A greasy helical surface beside a loop of charged side chains poses a double problem: a binder has to cover hydrocarbon while finding partners for the charges next door. This site, on an ArsR family transcriptional regulator from the TACK group of archaea, had both features.

Target sequence: MEPILEILKDGKWHSIKEIEEKTKLHEYKLQIIIGFLTNFNFVEMRKDRGEIKAAPDFLRIIRTEKPK

Starting nanobody: QVQLQESGGGLVQAGGSLRLSCAASGGTFSIYDVGWFRQAPGKEREFVAASDLRSGSTYYADSVRGRFTISRDNAKNTVYLEMNSLKPEDTAVYYCAADTTFKFTVTRPEDYSFWGQGTQVTVSS

Structure prediction before any mutation:
């Protein structure tokens, strides 16, 4: 989950293909994780392009977190 | 098990309008996405429009954008495809499809597990 959040911190749209390549997670695992984030309204999707971005409220949270 | 039934097809003159209905029954609480696809004779099934029922987002193929509108009536478990400014190239069998799992895209037929039997739309010159 945290590697996906690092990708989303820029607040931009990212394709699922890009996320798969950067995280090395299989599409099936990404479906579970991103499905969870979508269910809690942490991400927005545009399904004609297969892309996600952090929802505005969630973006503020992940940008203010201090990495350890 | 989700069951889908299309209706509203028919013969219409070019420039005319039709509204297709896709009535869903059985397990409808689980539907994430509903899509409309069409297939002309001798051609592959192509994406027309879809609705993500959780977010309310709608998506359209470029060939129908601005002419077709997808909408829904949650109380009736029915999704509509309003087709305006119809052209002869819109002639096809129109299929309603649904899926009950999370998917990243709405444009691929292989991502939909449940399909109606189709309704014919014929647009004459």
């Amino acid at each position: 989950m945290e590697p996906i959040l690092e990708i989303l911190k820029d607040g931009k749209w990212h394709s699922i293909k890009e996320i798969e390549e950067k995280t090395k997670l299989h599409e099936y695992k990404l479906q579970i994780i991103i499905g969870f984030l979508t269910n809690f309204n942490f991400v927005e999707m545009r399904k004609d392009r297969g892309e996600i971005k952090a929802a505005p409220d969630f973006l503020r949270i992940i940008r203010t977190e201090k990495p350890k | 098990q989700v069951q889908l039934q299309e209706s509203g097809g028919g013969l219409v003159q070019a420039g005319g309008s039709l509204r297709l209905s896709c009535a869903a029954s059985g397990g409808t609480f689980s539907i994430y996405d509903v899509g409309w696809f069409r297939q002309a004779p001798g051609k592959e099934r192509e994406f027309v429009a879809a609705s993500d029922l959780r977010s309310g987002s709608t998506y359209y193929a470029d060939s129908v954008r601005g002419r077709f509108t997808i909408s829904r009536d949650n109380a009736k478990n029915t999704v509509y495809l309003e087709m305006n400014s119809l052209k002869p190239e819109d002639t096809a069998v129109y299929y309603c499809a649904a899926d009950t799992t999370f998917k990243f895209t709405v444009t691929r037929p292989e991502d939909y597990s449940f399909w109606g039997q189709g309704t014919q739309v014929t647009v004459s010159s």

Every structure and binding outcome described here was computed, not measured. Numbering runs sequentially along each chain, without an antibody scheme.

At the start, the nanobody's CDR3 loop laid Phe102 and Phe104 against the target's helices, while its Asp33, Asp52, Tyr59 and Val106 gathered around Lys47 in the target's loop. Each variant was made from the best design so far, called the reference.

## Variant 1: Arg54→Thr

With Arg54→Thr in CDR2, affinity was estimated to be close to that of the reference. The arginine had only grazed target Asn39, and threonine made no lasting contact, so there was apparently little to lose. Arg54 stayed.

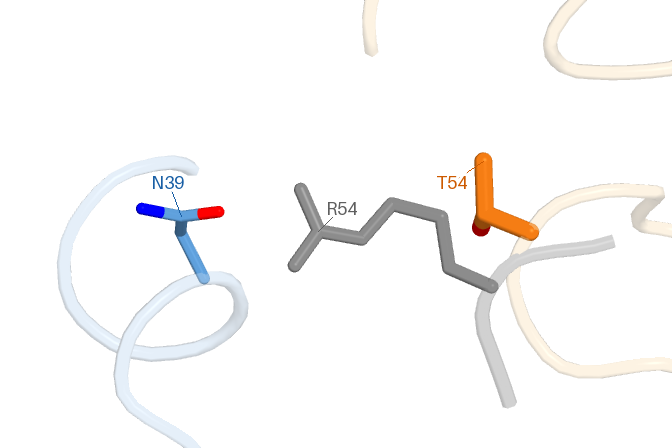
Arg54→Thr near target Asn39, with the old side chain in gray, the new one in orange and the target in blue. Here and below, any dashes link polar atoms that lie close in one sampled model; the text follows the consensus of the predictions, so the two can differ.

## Variant 2: Asp52→Asn

The predicted effect of Asp52→Asn in CDR2 was a reduction in binding. Aspartate had formed a salt bridge with target Lys47, and the variant could not be placed reliably. Asparagine is nearly the same shape but neutral, which suggests that the charge mattered.

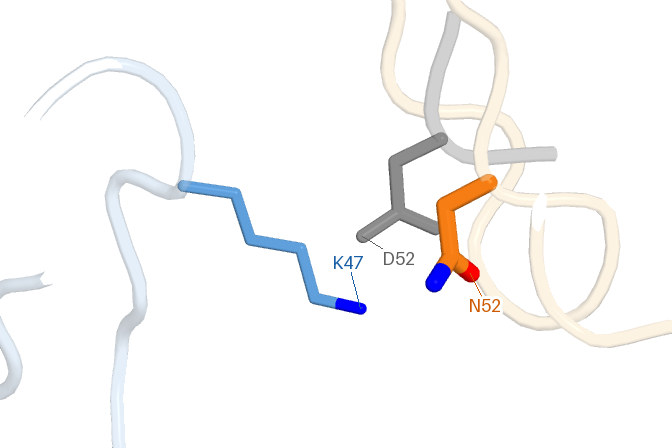
Asp52→Asn beside target Lys47.

## Variant 3: Phe102→Tyr

Modelled binding by the Phe102→Tyr variant trailed that of the reference. The phenyl ring had rested against target Gln31, Ile34, Gly35, Thr38 and Met45. With tyrosine, no convincing complex emerged, perhaps because an added hydroxyl was awkward to fit into this largely nonpolar patch.

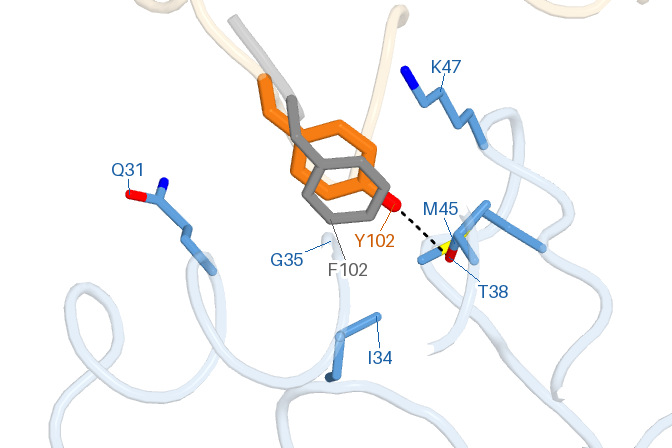
Phe102→Tyr among target Gln31, Ile34, Gly35, Thr38, Met45 and Lys47.

## Variant 4: Asp99→Glu

When Asp99→Glu was applied in CDR3, binding was expected to strengthen. Glutamate keeps the charge and adds one methylene, but neither residue touched the target consistently, so the contacts do not explain the gain. This variant became the reference.

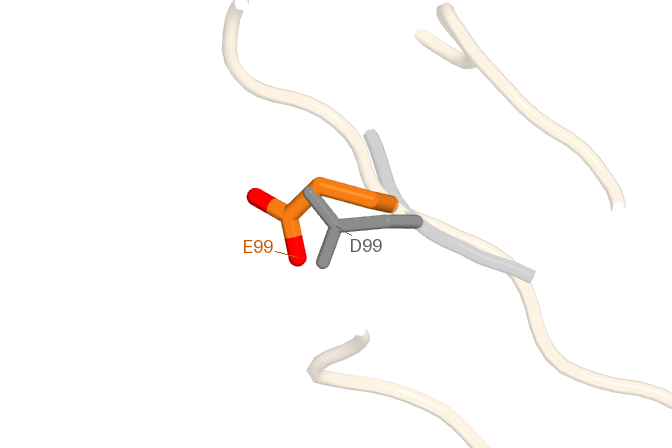
Asp99→Glu, with no target residue close enough to be drawn.

## Variant 5: Phe104→Trp

The Phe104→Trp variant's estimated affinity was lower than the reference's. Phenylalanine had nestled among target Ile16, Glu27, Leu30, Gln31 and Ile34. Tryptophan kept those neighbours and also reached target Met45, so touching more of the surface did not help. The larger ring may have fitted less comfortably.

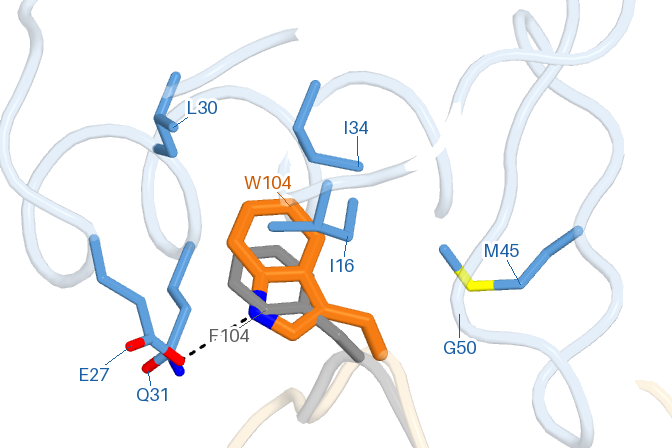
Phe104→Trp among target Ile16, Glu27, Leu30, Gln31, Ile34 and Met45.

## Variant 6: Phe102→Tyr + Lys103→Asn

Phe102→Tyr + Lys103→Asn brought a computed reduction in binding. Tyrosine hydrogen-bonded to target Thr38 and, through its backbone, to Gln31, but lost the packing against Ile34 and Met45. Asn103 made a backbone hydrogen bond to target Lys47, which Lys103 had only brushed. The new bonds may not have repaid the lost nonpolar contact, consistent with the result for tyrosine alone.

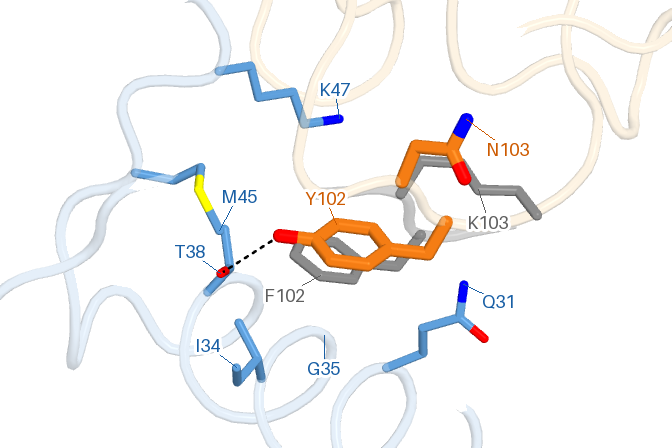
Phe102→Tyr + Lys103→Asn with target Gln31, Ile34, Thr38, Met45 and Lys47.

## Variant 7: Phe104→Leu + Val106→Asp

Predicted binding with Phe104→Leu + Val106→Asp fell far behind the reference. Phe104 had covered the helical patch, while Val106 had leaned on target Lys47 and shared a backbone-to-backbone hydrogen bond with it. The variant's position was uncertain. Burying an aspartate can be costly even near a lysine, but this pair alone could not show which mutation was responsible.

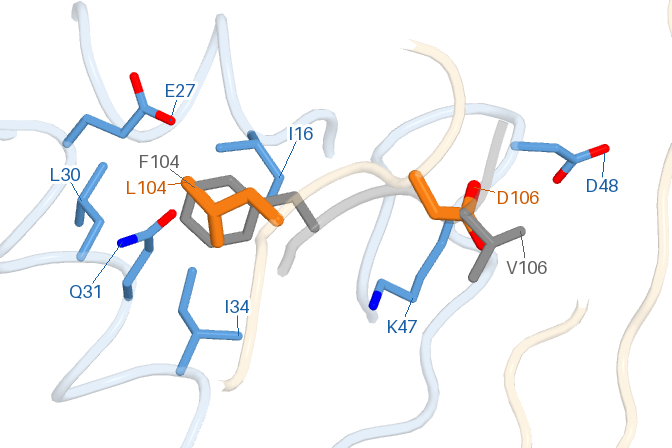
Phe104→Leu + Val106→Asp with target Ile16, Leu30, Ile34, Lys47 and Asp48.

## Variant 8: Arg54→Lys + Phe104→Tyr

With Arg54→Lys + Phe104→Tyr, the hold on the target was predicted to weaken. Lysine lost the faint contact with target Asn39. Tyrosine hydrogen-bonded to the backbone of target Gln31 but gave up packing against Glu27 and Leu30. Its hydroxyl may have drawn the ring out of place, though the two mutations were not separated.

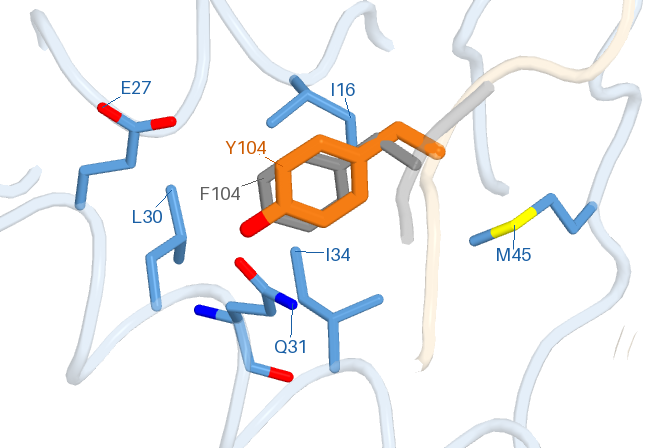
Phe104→Tyr among target Ile16, Glu27, Leu30, Gln31 and Ile34.

## Variant 9: Val106→Phe

Affinity with Val106→Phe was estimated to be far lower than the reference's, and no dependable binding geometry was found. Compact valine had sat against target Lys47 with the two backbones hydrogen-bonded. A bulky ring plausibly prevented so close an approach.

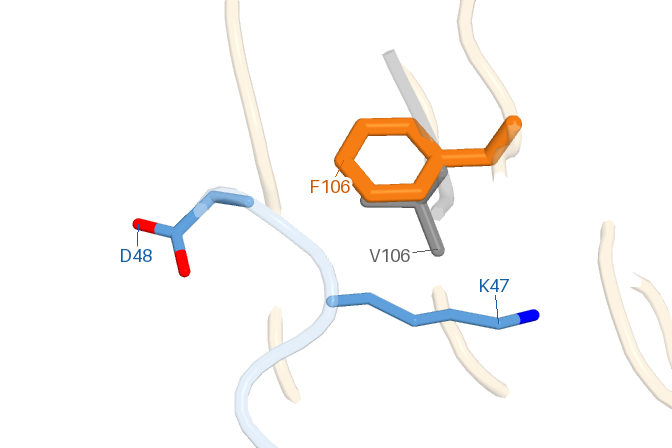
Val106→Phe beside target Lys47 and Asp48.

## Variant 10: Asp33→Tyr

Asp33→Tyr in CDR1 reduced modelled binding. The salt bridge to target Lys47 gave way to a hydrogen bond and packing, and the binder's Tyr59 lost its hydrogen bond to that lysine's backbone. As at position 52, a neutral partner seemed a poor substitute for a carboxylate.

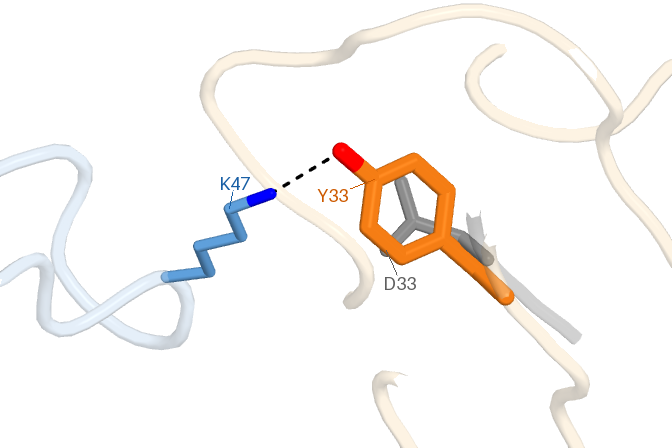
Asp33→Tyr beside target Lys47.

## Variant 11: Asp52→Phe + Phe102→Trp

The Asp52→Phe + Phe102→Trp variant lagged far behind the reference in computed binding and had no well-defined position on the target. One mutation removed a salt bridge to target Lys47, and the other enlarged a ring that lay against the helix at target Gly35. Either or both could have done the damage.

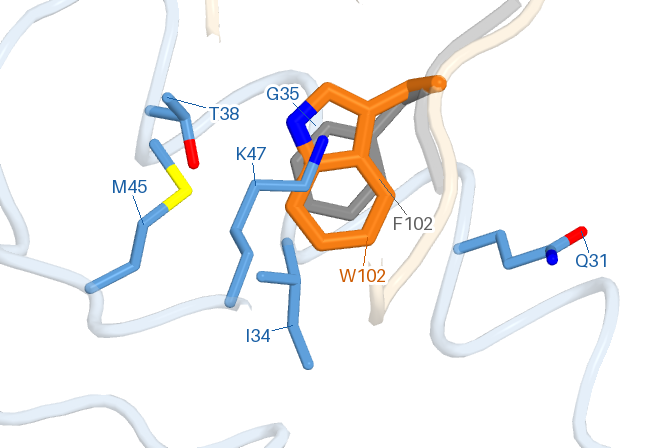
Phe102→Trp among target Gln31, Ile34, Gly35, Thr38 and Met45.

## Variant 12: Tyr59→Leu + Phe102→Arg

After Tyr59→Leu + Phe102→Arg, binding was expected to weaken sharply. Tyr59 in CDR2 had lain along target Arg46, Lys47 and Asp48, and Phe102 against the helical patch. No trustworthy arrangement remained, possibly because both parts of the site lost an aromatic partner and a charge now faced nonpolar surface.

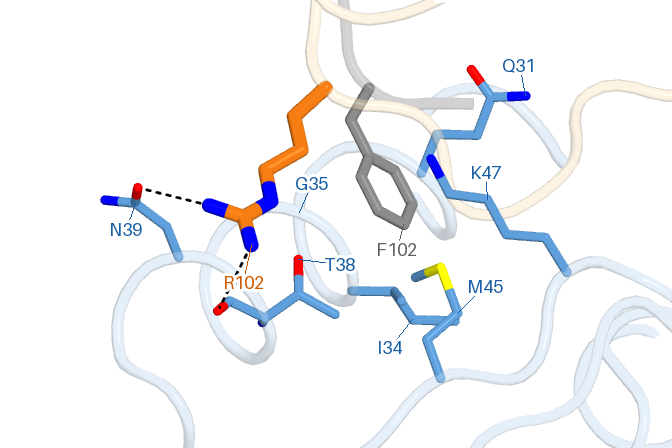
Phe102→Arg among target Gln31, Ile34, Gly35, Thr38, Asn39 and Met45.

## Variant 13: Tyr59→Ala

Tyr59→Ala gave an estimated affinity far below the reference's, with an uncertain complex. Alanine's methyl group can neither span target Arg46, Lys47 and Asp48 nor replace tyrosine's hydrogen bond to the Lys47 backbone. This single mutation marked Tyr59 as a likely anchor on the target's loop.

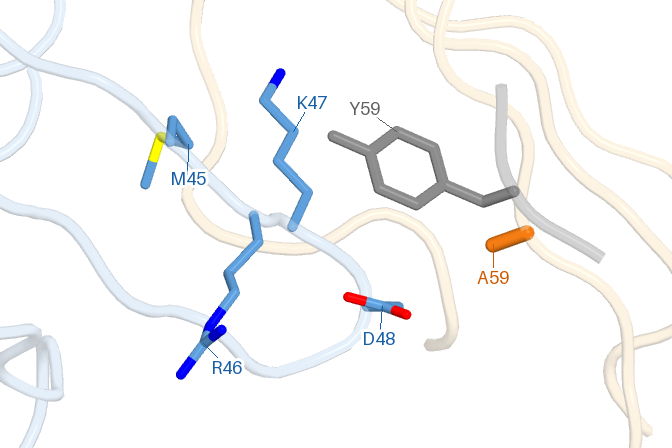
Tyr59→Ala beside target Met45, Arg46, Lys47 and Asp48.

## Variant 14: Lys103→Arg + Thr105→Tyr

The predicted effect of Lys103→Arg + Thr105→Tyr was an improvement. Both original CDR3 residues had merely skimmed the target. Arg103 now made a backbone hydrogen bond to target Lys47, and Tyr105 settled against target Arg49 and Gly50. A fuller fit along the loop may explain the gain, and both mutations joined Glu99 in the new reference.

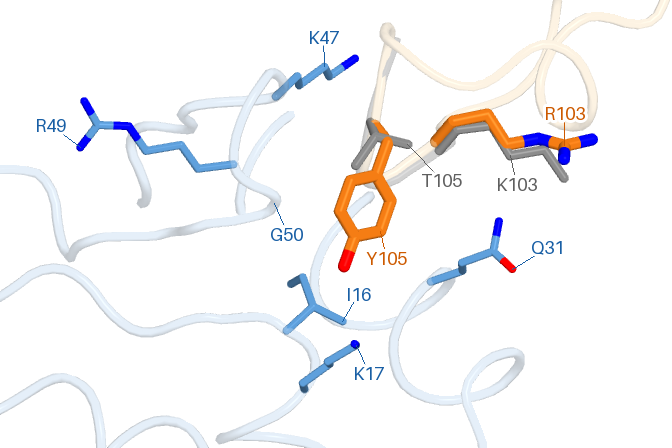
Lys103→Arg + Thr105→Tyr with target Ile16, Gln31, Lys47, Arg49 and Gly50.

## Variant 15: Arg54→Ile + Tyr105→Leu

Modelled binding with Arg54→Ile + Tyr105→Leu trailed the reference by a wide margin. In this reference, Arg54 hydrogen-bonded to target Asn39, a contact that isoleucine lost. Leu105 still touched target Arg49 and Gly50, though without a ring's flat face. The drop could reflect the missing bond, the missing ring or both.

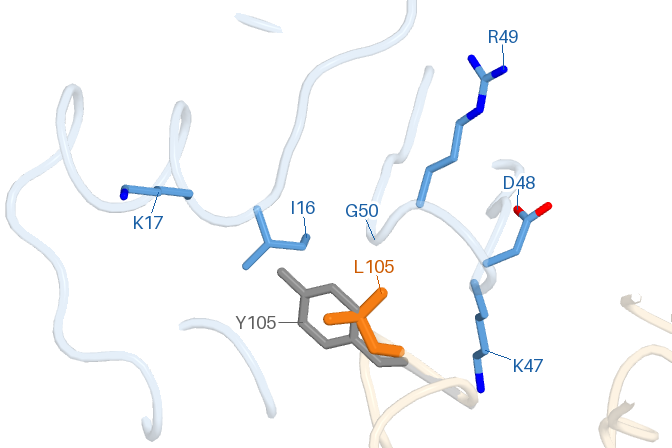
Tyr105→Leu near target Ile16, Lys47, Arg49 and Gly50.

## Variant 16: Arg103→Gln

With Arg103→Gln, the interaction was predicted to weaken. The backbone hydrogen bond to target Lys47 faded to a glancing contact. Since glutamine has the same backbone atoms, arginine may have helped indirectly by shaping CDR3.

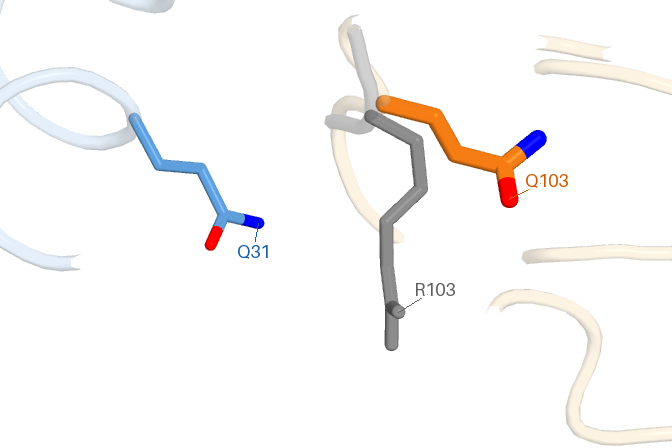
Arg103→Gln near target Gln31.

## Variant 17: Phe104→Leu + Tyr105→Phe

The Phe104→Leu + Tyr105→Phe variant's affinity was estimated to be higher than the reference's. Leucine retained target Ile16, Glu27, Gln31 and Ile34 but let go of Leu30. Phe105 kept target Gly50 and exchanged Arg49 for Ile16, while the binder's Tyr59 lost its hydrogen bond to the target backbone. The two nonpolar side chains may have fitted better together around Ile16, although neither can be credited alone. Both were kept.

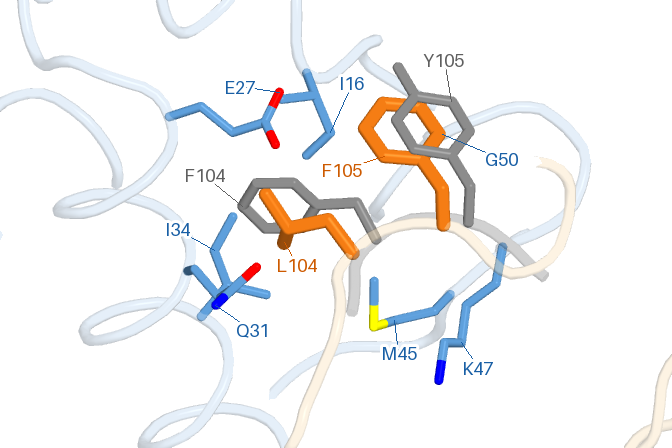
Phe104→Leu + Tyr105→Phe with target Ile16, Glu27, Gln31, Ile34 and Gly50.

## What this target wants

Variant 17 was the best design overall, with far better predicted binding than the start. It carried Asp99→Glu + Lys103→Arg + Phe104→Leu + Thr105→Phe, all in CDR3.

Final sequence: QVQLQESGGGLVQAGGSLRLSCAASGGTFSIYDVGWFRQAPGKEREFVAASDLRSGSTYYADSVRGRFTISRDNAKNTVYLEMNSLKPEDTAVYYCAAETTFRLFVTRPEDYSFWGQGTQVTVSS

In its confidently modelled interface, the binder's Thr107 also rested on target Asp48. Binder Arg108 formed a salt bridge with target Glu27, although binder Asp111 placed a like charge near that glutamate.

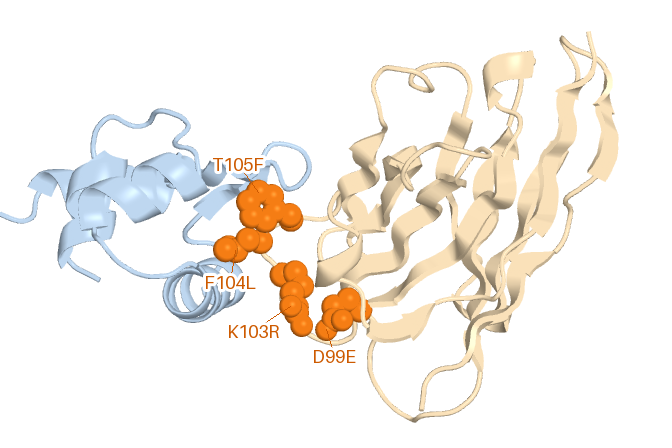
The final complex, with the target in pale blue, the binder in pale orange and side chains that differ from the start as orange spheres.

The predictions favored a binder that surrounds target Lys47, with aspartates at 33 and 52 to meet its charge, tyrosine at 59 to cover its loop, and a compact valine at 106 where the backbones pair. Arginine was preferred to glutamine at 103, and glutamate to aspartate at 99, the latter for no evident reason. The binder's Arg54 may be worth keeping once it reaches target Asn39.

On the greasy surface, they favored phenylalanine at binder position 102, and leucine at 104 paired with phenylalanine at 105. They argued against neutralizing either aspartate, truncating Tyr59, or adding bulk or polarity at 102, 104 and 106. Variants that gained hydrogen bonds on the helices at the expense of nonpolar packing were predicted to bind less well.